Client: The target is a Pcc1-like subunit of the KEOPS complex from Halobacteria. The site is mainly a helix and a neighbouring strand, with both nonpolar and charged side chains.

Target sequence: MNRQTATVVATLTVRVPLGASGSLVDGAARVVDRTGAVARLEELTVRTVAPGLNDTTVDCRVRFEPADDASDERVRARLEDGVGVLAVEAVDSVEGDPPVVDTDPVRTG

Starting antibody Fv: VH: QVQLVQSGAEVKKPGASVKVSCKAFGYTFTDHYIHWVRQAPGQGLEWVGWIDPYKGRTRYAQKFQGRVTMTRDTSISTAYMELSRLRSDDTAVYYCARAKFYLRRTLDSWGQGTMVTVSS VL: DIQMTQSPSSVSASVGDRVTIACQASQYIGLQLNWYQQRPGKAPQLLIYAASLLRSGVPSRFSGSGSGTDFTLTINSLQPEDFATYYCQQADSDPLTFGGGTKLEIK

Predicted structure:
């Protein structure tokens, strides 16, 4: 288990069936979240949307905590193998969230 | 049904503090951001900040730095916004609003608003 | 900070009309643009996100378009319940910023 917070940023294209529950973005998030690559999806940004006959193709950028400390090439392969993933354009490992910036004196949690 | 229920209206004097609550229903409280947005009478919408209820992490708009504190109590699914050293131009309706964790800048459910009036 | 400029500030229209509201961002925001409706005395409600995606339950007479810096909300076949103020909001970065609003009055 990787104790350092790692974050992956990936650009990919997913297919969301027309009958999928929730909103289109919820459907896209589920496609990404259900791959073997993702422990926790942190952000999904829609780049383009292409409606089709039986589904909608969503080109998106995602930021997520990876399931393990695999290389970018292995993360890419796991994303590509995901049901509903049509293409993976880029995968980059980045440092996790910035350190907590103390903008106020008190936080509870 | 997703619902955010806020505390009642407040009347305050300049220099005082106000703490507004926002209780969440119908979803897992720690899986979504809570934003605070205010609206002065007859004016538009102004973002105050957000809190991540899972980690307790916050982000505030620059103009409120040092005067606003956002907290939560996960045991009762409630978020709070406290604004100190109130001025007359803090008079506004204060809304809490929810955002999905992966879509954090889209406010998909709003509380009913809390009117805060600051007058001498 | 990203400034959002919204026009017109108000519009009067009749039931059945087509109304178009414009929103411009001070810098490129891709598709990261939301629209909200606020009826008098009520909280805002999300109508459209990612520039063109309708929230579930929003009538199909509402549509959004645009990308980059220039965006449009269109209401086809205006109904009496559409009397409200409409706000755009950029979702690209913190701080969240809103347009100044467009008040739609029904004749």
């Amino acid at each position: 288990m990787n104790r350092q917070t790692a974050t992956v940023v990936a650009t990919l294209t997913v297919r969301v069936p027309l009958g999928a529950s929730g909103s289109l973005v919820d459907g896209a998030a589920r496609v990404v979240d259900r791959t073997g690559a993702v422990a926790r999806l942190e952000e999904l940004t829609v780049r383009t949307v292409a409606p089709g006959l039986n589904d909608t193709t969503v080109d998106c950028r995602v930021r997520f905590e990876p399931a393990d400390d695999a290389s970018d090439e292995r993360v890419r392969a796991r994303l590509e193998d995901g049901v509903g993933v049509l293409a993976v354009e880029a995968v980059d490992s980045v440092e996790g969230d910035p350190p907590v910036v103390d903008t106020d004196p008190v936080r509870t949690g | 049904q997703v619902q955010l229920v806020q505390s009642g209206a407040e009347v305050k004097k300049p220099g005082a503090s106000v703490k507004v609550s926002c209780k969440a229903f119908g979803y897992t409280f720690t899986d979504h951001y809570i934003h605070w947005v205010r609206q002065a009478p007859g004016q538009g919408l102004e973002w105050v900040g957000w809190i991540d209820p899972y980690k307790g992490r916050t982000r505030y708009a620059q103009k409120f730095q040092g005067r606003v504190t956002m907290t939560r109590d996960t045991s009762i699914s409630t978020a709070y916004m406290e604004l100190s050293r109130l001025r007359s131009d803090d008079t506004a309706v204060y809304y809490c609003a929810r955002a999905k964790f992966y879509l954090r800048r889209t406010l998909d459910s709003w509380g009913q608003g809390t009117m805060v009036t600051v007058s001498s | 900070d990203i400034q959002m400029t919204q026009s017109p500030s108000s519009v009067s229209a009749s039931v059945g009309d087509r109304v178009t509201i414009a929103c411009q961002a001070s810098q490129y925001i891709g598709l990261q643009l939301n629209w909200y409706q606020q009826r008098p005395g009520k909280a805002p409600q999300l109508l459209i996100y990612a520039a063109s995606l309708l929230r579930s339950g929003v009538p199909s007479r509402f549509s959004g378009s645009g990308s980059g810096t220039d965006f449009t909300l269109t209401i086809n076949s205006l109904q009496p319940e559409d009397f409200a103020t409409y706000y755009c909001q950029q979702a690209d970065s913190d701080p969240l910023t809103f347009g100044g609003g467009t008040k739609l009055e029904i004749k």

Consultant: Every complex here is a computed model, so the outcomes are predictions too, not measurements. I mark binder residues HC for the heavy chain and LC for the light, numbered sequentially along each; unmarked residues are the target's. Each step is compared with the baseline, the best design so far.

Client: The first step puts tryptophan in place of HC Lys55 and histidine in place of HC Tyr102. What happens?

Consultant: HC Lys55, in CDR-H2, sits near the similarly charged Arg40. HC Tyr102, in CDR-H3, lies against Val25, Ala29, Leu41 and Glu43, hydrogen-bonds to Asp26 and pairs its backbone with that of Leu44. The variant ranks worse. It has no reliable pose, though disturbing such a well-connected tyrosine is a plausible cause.

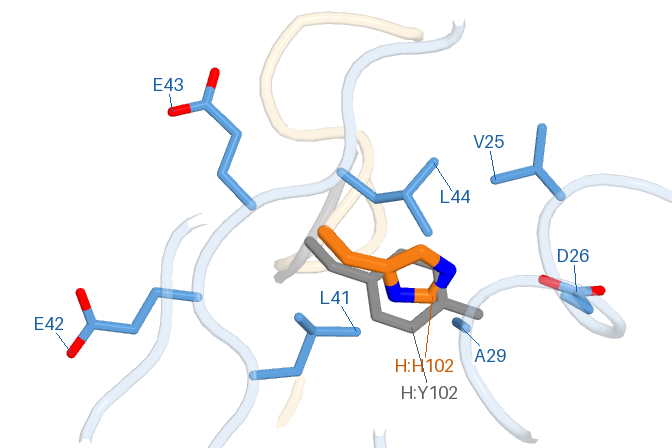
Histidine (orange) in place of HC Tyr102 (gray), overlaid on the earlier pose, with target residues including Val25, Asp26 and Leu44 in blue. Only one of the repeated predictions is pictured each time, with dashes for its possible hydrogen bonds; the text counts only contacts that most of the models share.

Client: And histidine in place of HC Tyr102 alone?

Consultant: The tyrosine bridges helix and strand, and this mutation also comes out behind in the prediction. Its new contacts are uncertain, but the smaller, more polar histidine probably suits Val25, Ala29 and Leu41 less well.

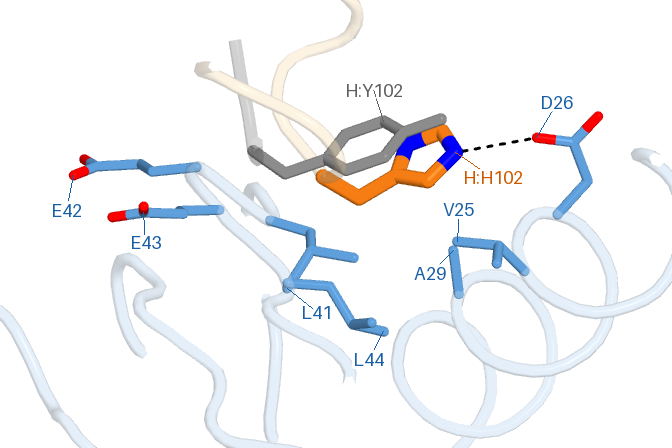
Histidine in place of HC Tyr102, with Val25, Ala29 and Leu41.

Client: What about arginine in place of HC Lys100, with glutamate in place of LC Gln32?

Consultant: HC Lys100, in CDR-H3, rests against Asp26. LC Gln32, in CDR-L1, touches Thr45 and hydrogen-bonds to the Val46 backbone. The pair is predicted to destabilize the complex and leaves the pose unclear. Glutamate cannot donate a hydrogen bond as glutamine can, but either mutation could be responsible.

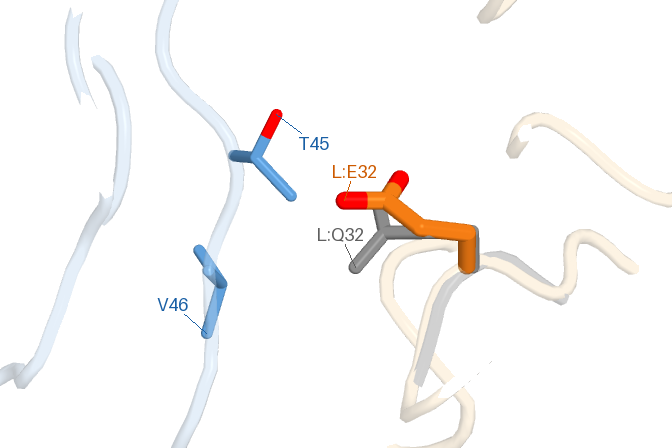
Glutamate in place of LC Gln32, with Thr45 and Val46.

Client: Suppose we have leucine in place of LC Gln32 and valine in place of LC Leu53.

Consultant: The glutamine meets Thr45 and Val46, while LC Leu53, in CDR-L2, nestles against Leu24 and Val49. This ranks about the same, so the baseline stays. The new leucine only grazes Glu43 and Arg63, and the valine has no lasting contact. The binder shifts, losing some CDR-H3 packing while HC Asp31 and HC Tyr33 gain hydrogen bonds to Arg40, which may compensate.

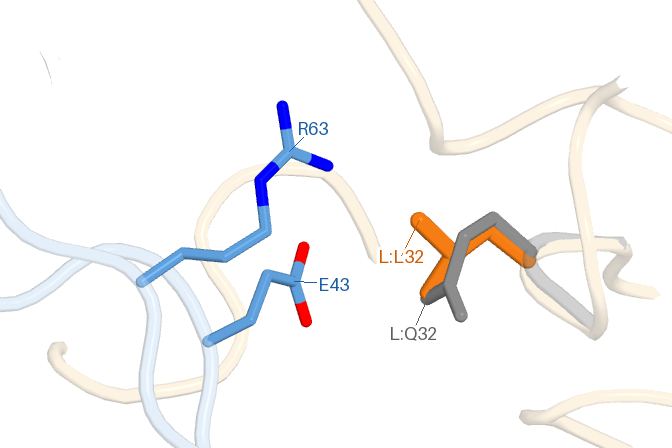
Leucine in place of LC Gln32, with Glu43 and Arg63, the earlier binder overlaid on the new pose.

Client: How do arginine in place of HC Lys55 and asparagine in place of HC Arg57 fare?

Consultant: Both are in CDR-H2, the lysine near Arg40 and the old arginine against Val100. The variant ranks better and becomes the baseline. In a shifted pose, HC Arg55 remains near Arg40 but forms a salt bridge with Glu42, while HC Asn57 has no regular partner. The bridge may explain the gain, though neither mutation is tested alone.

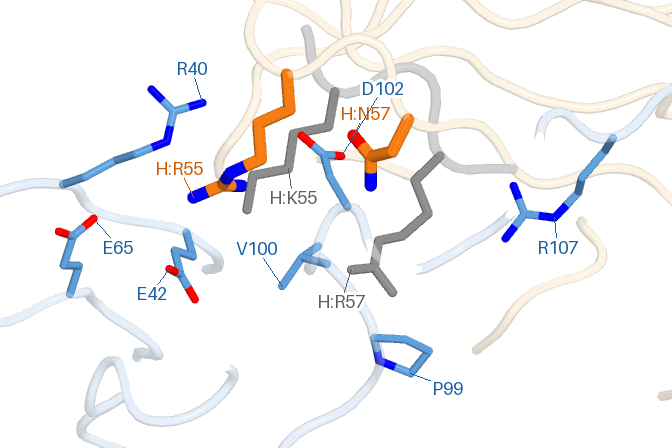
Arginine in place of HC Lys55 and asparagine in place of HC Arg57, with Arg40, Glu42 and Val100.

Client: What does tryptophan in place of LC Leu31 do?

Consultant: This CDR-L1 leucine now just brushes Val46 and Arg47. Tryptophan comes out far behind in the prediction, without a dependable pose. Light contact need not mean spare room, and the large ring may crowd the strand.

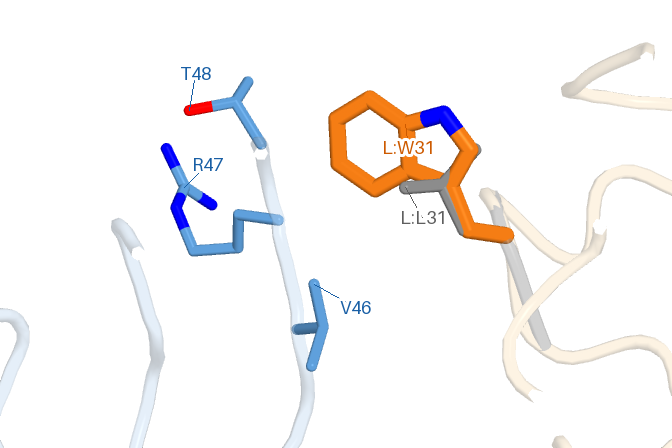
Tryptophan in place of LC Leu31, overlaid on the earlier pose, with Val46, Arg47 and Thr48.

Client: And leucine in place of HC Tyr102?

Consultant: The tyrosine still spans helix and strand, bonding to Asp26 and Leu44. Leucine ranks about level and is not kept. It lies along Leu41 to Leu44 and preserves the backbone hydrogen bond. As the pose moves, HC Lys100 loses a salt bridge to Asp26 and HC Arg104 gains one to Glu43. Set beside histidine, this suggests that nonpolar packing matters more here than an aromatic ring.

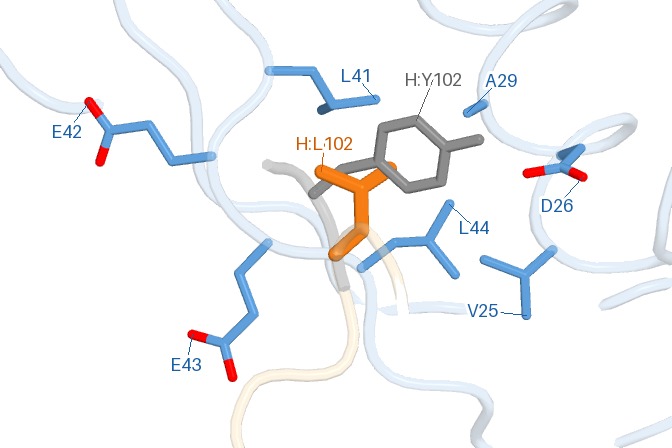
Leucine in place of HC Tyr102, with Asp26 and Leu41 to Leu44.

Client: Next is asparagine in place of HC Lys100, with valine in place of LC Tyr49.

Consultant: The lysine has that salt bridge to Asp26, and the framework tyrosine hydrogen-bonds to Ser23 and leans on Val25. Together the mutations rank worse. No clear pose emerges; both shorter side chains may fall short of their partners, but their effects cannot be separated.

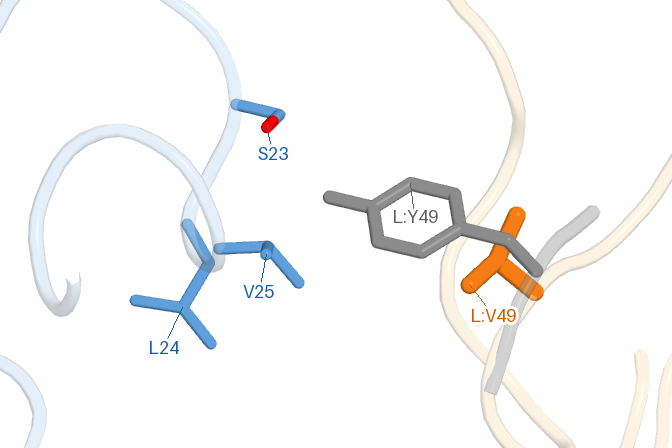
Valine in place of LC Tyr49, with Ser23, Leu24 and Val25.

Client: What of arginine in place of HC Asn57, plus aspartate in place of LC Gln32?

Consultant: The asparagine has no consistent contact, whereas the glutamine holds Thr45 and the Val46 backbone. This step is predicted to destabilize the complex greatly, and the pose is unresolved. A short, charged aspartate may sit poorly against the strand, though the arginine could contribute too.

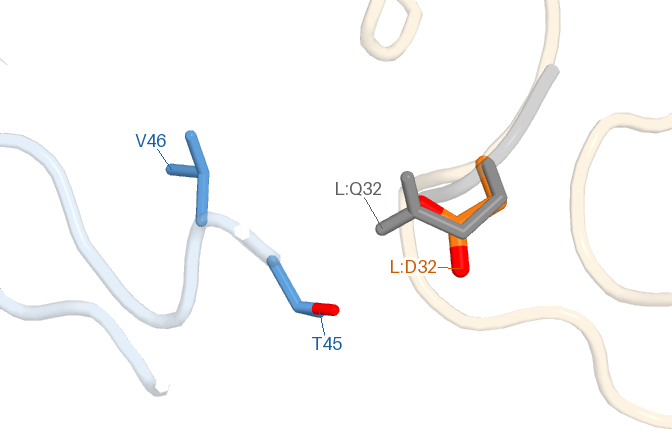
Aspartate in place of LC Gln32, with Thr45 and Val46.

Client: How about isoleucine in place of HC Tyr33?

Consultant: This CDR-H1 tyrosine makes no sustained contact with the target in the baseline. Isoleucine ranks worse and gives no trustworthy pose. The contacts do not explain why.

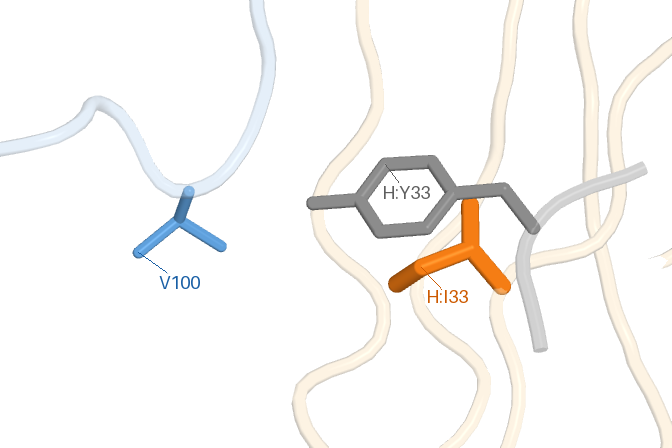
Isoleucine in place of HC Tyr33, with Val100.

Client: And tyrosine in place of LC Gln32?

Consultant: Here the glutamine against Thr45 and Val46 changes alone. The variant falls far behind in the prediction, with its placement uncertain. Since leucine is tolerated in an earlier pair, the ring's bulk seems a likelier cause than simply losing the hydrogen bond.

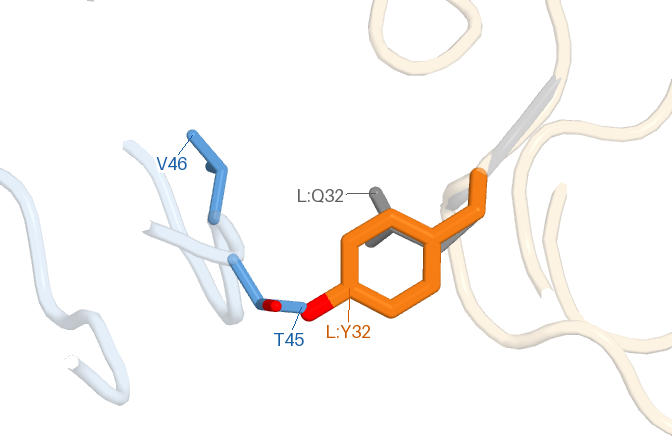
Tyrosine in place of LC Gln32, overlaid on the earlier pose, with Thr45 and Val46.

Client: What follows from lysine in place of HC Arg104 and valine in place of LC Ser52?

Consultant: The CDR-H3 arginine skims Glu43, and the CDR-L2 serine has no steady partner. The ranking is essentially unchanged, so neither is carried forward. Neither new side chain settles against the target, which may be why, although a shift brings LC Leu31 against Arg47 and LC Ala50 against Val46.

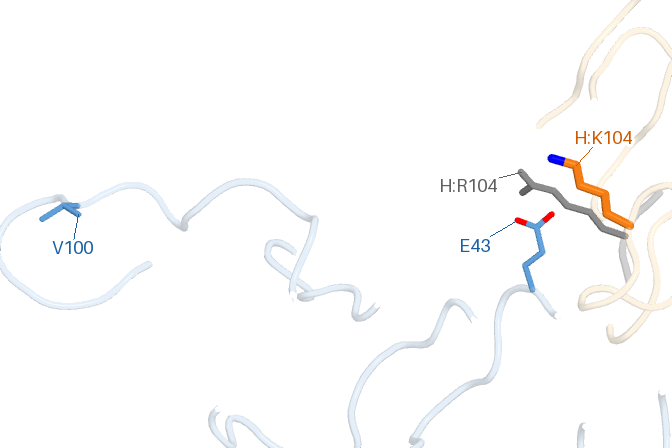
Lysine in place of HC Arg104, with Glu43 and Val100.

Client: What about arginine in place of HC Phe101?

Consultant: This CDR-H3 phenylalanine rests on Leu41 in the baseline. Arginine ranks far better and is kept. The pose adjusts, and it lies along Arg40 and hydrogen-bonds to the Leu41 backbone. That bond and the packing of its long side chain probably outweigh the repulsion between the positive charges.

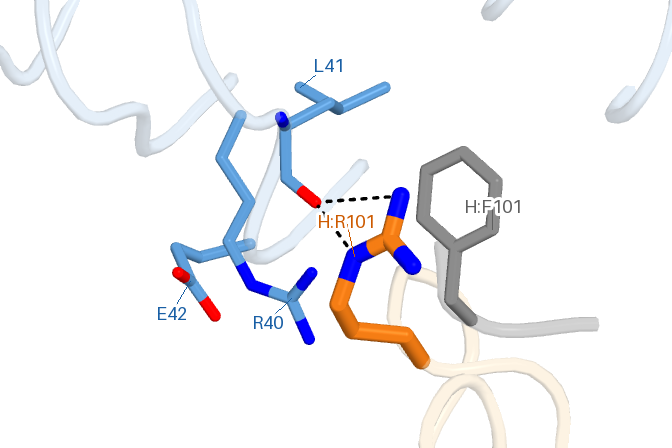
Arginine in place of HC Phe101, with Arg40, Leu41 and Glu42.

Client: And isoleucine in place of LC Ser52?

Consultant: The serine has no regular contact to lose. Isoleucine is predicted to stabilize the complex and joins the baseline. With a shift in pose, it meets Val49, probably extending the nonpolar patch beside LC Leu53. Valine's earlier lack of contact may reflect shorter reach, though that variant differs elsewhere too.

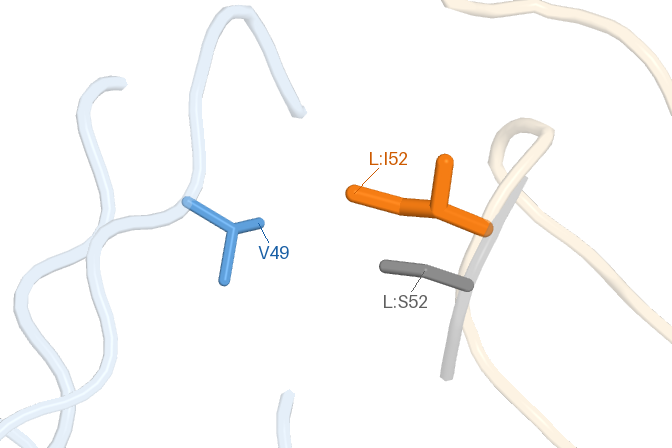
Isoleucine in place of LC Ser52, with Val49.

Client: How does arginine in place of HC Asn57 do with phenylalanine in place of LC Leu53?

Consultant: The asparagine is still unengaged, and the leucine sits against Leu24 and Val49. The pair ranks far worse. HC Arg57 forms a salt bridge with Asp97 and LC Phe53 keeps the leucine's partners, but LC Ile52 loses Val49. The ring may displace its neighbour; however, both steps restoring HC Arg57 rank far worse, so the cause remains open.

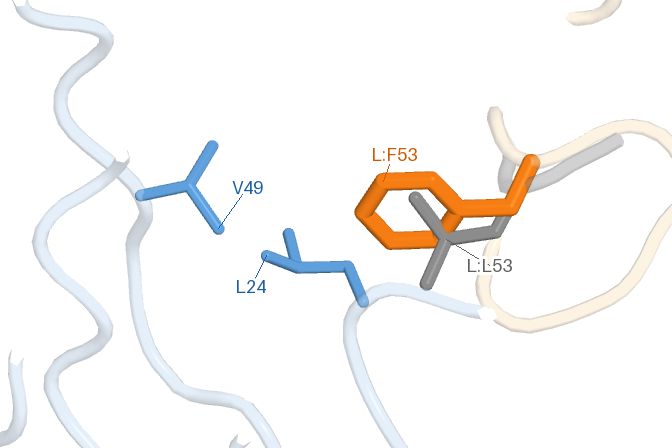
Phenylalanine in place of LC Leu53, with Leu24 and Val49.

Client: Which design ranks best overall?

Consultant: The one carrying HC Arg55, HC Asn57, HC Arg101 and LC Ile52. It ranks far better than the start, and its interface is predicted with confidence.

Its sequence: VH: QVQLVQSGAEVKKPGASVKVSCKAFGYTFTDHYIHWVRQAPGQGLEWVGWIDPYRGNTRYAQKFQGRVTMTRDTSISTAYMELSRLRSDDTAVYYCARAKRYLRRTLDSWGQGTMVTVSS VL: DIQMTQSPSSVSASVGDRVTIACQASQYIGLQLNWYQQRPGKAPQLLIYAAILLRSGVPSRFSGSGSGTDFTLTINSLQPEDFATYYCQQADSDPLTFGGGTKLEIK

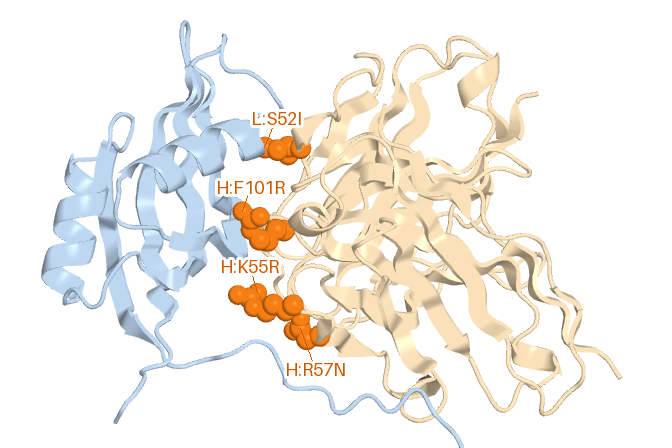
The whole final complex, with the target pale blue, the binder pale orange and side chains that differ from the start as orange spheres.

Client: So what does this target want from a binder?

Consultant: The predictions favor tyrosine or leucine at HC 102, packing along the strand and pairing with the Leu44 backbone. Around it they favor long, basic side chains: HC Arg101 at the Leu41 backbone, HC Arg55 at Glu42, and the retained HC Lys100 and HC Arg105 at Asp26 and Glu43. On the light chain, they favor aliphatic LC Ile52 and LC Leu53 over Val49, with LC Tyr49 kept on Val25 and LC Gln32 at the Val46 backbone.

They disfavor histidine at HC 102, isoleucine at HC 33 and large rings at LC 31 or LC 32. Acidic residues at LC 32, valine at LC 49, phenylalanine at LC 53, arginine at HC 57 and replacements for HC Lys100 also look unfavorable, but only on the evidence of paired mutations.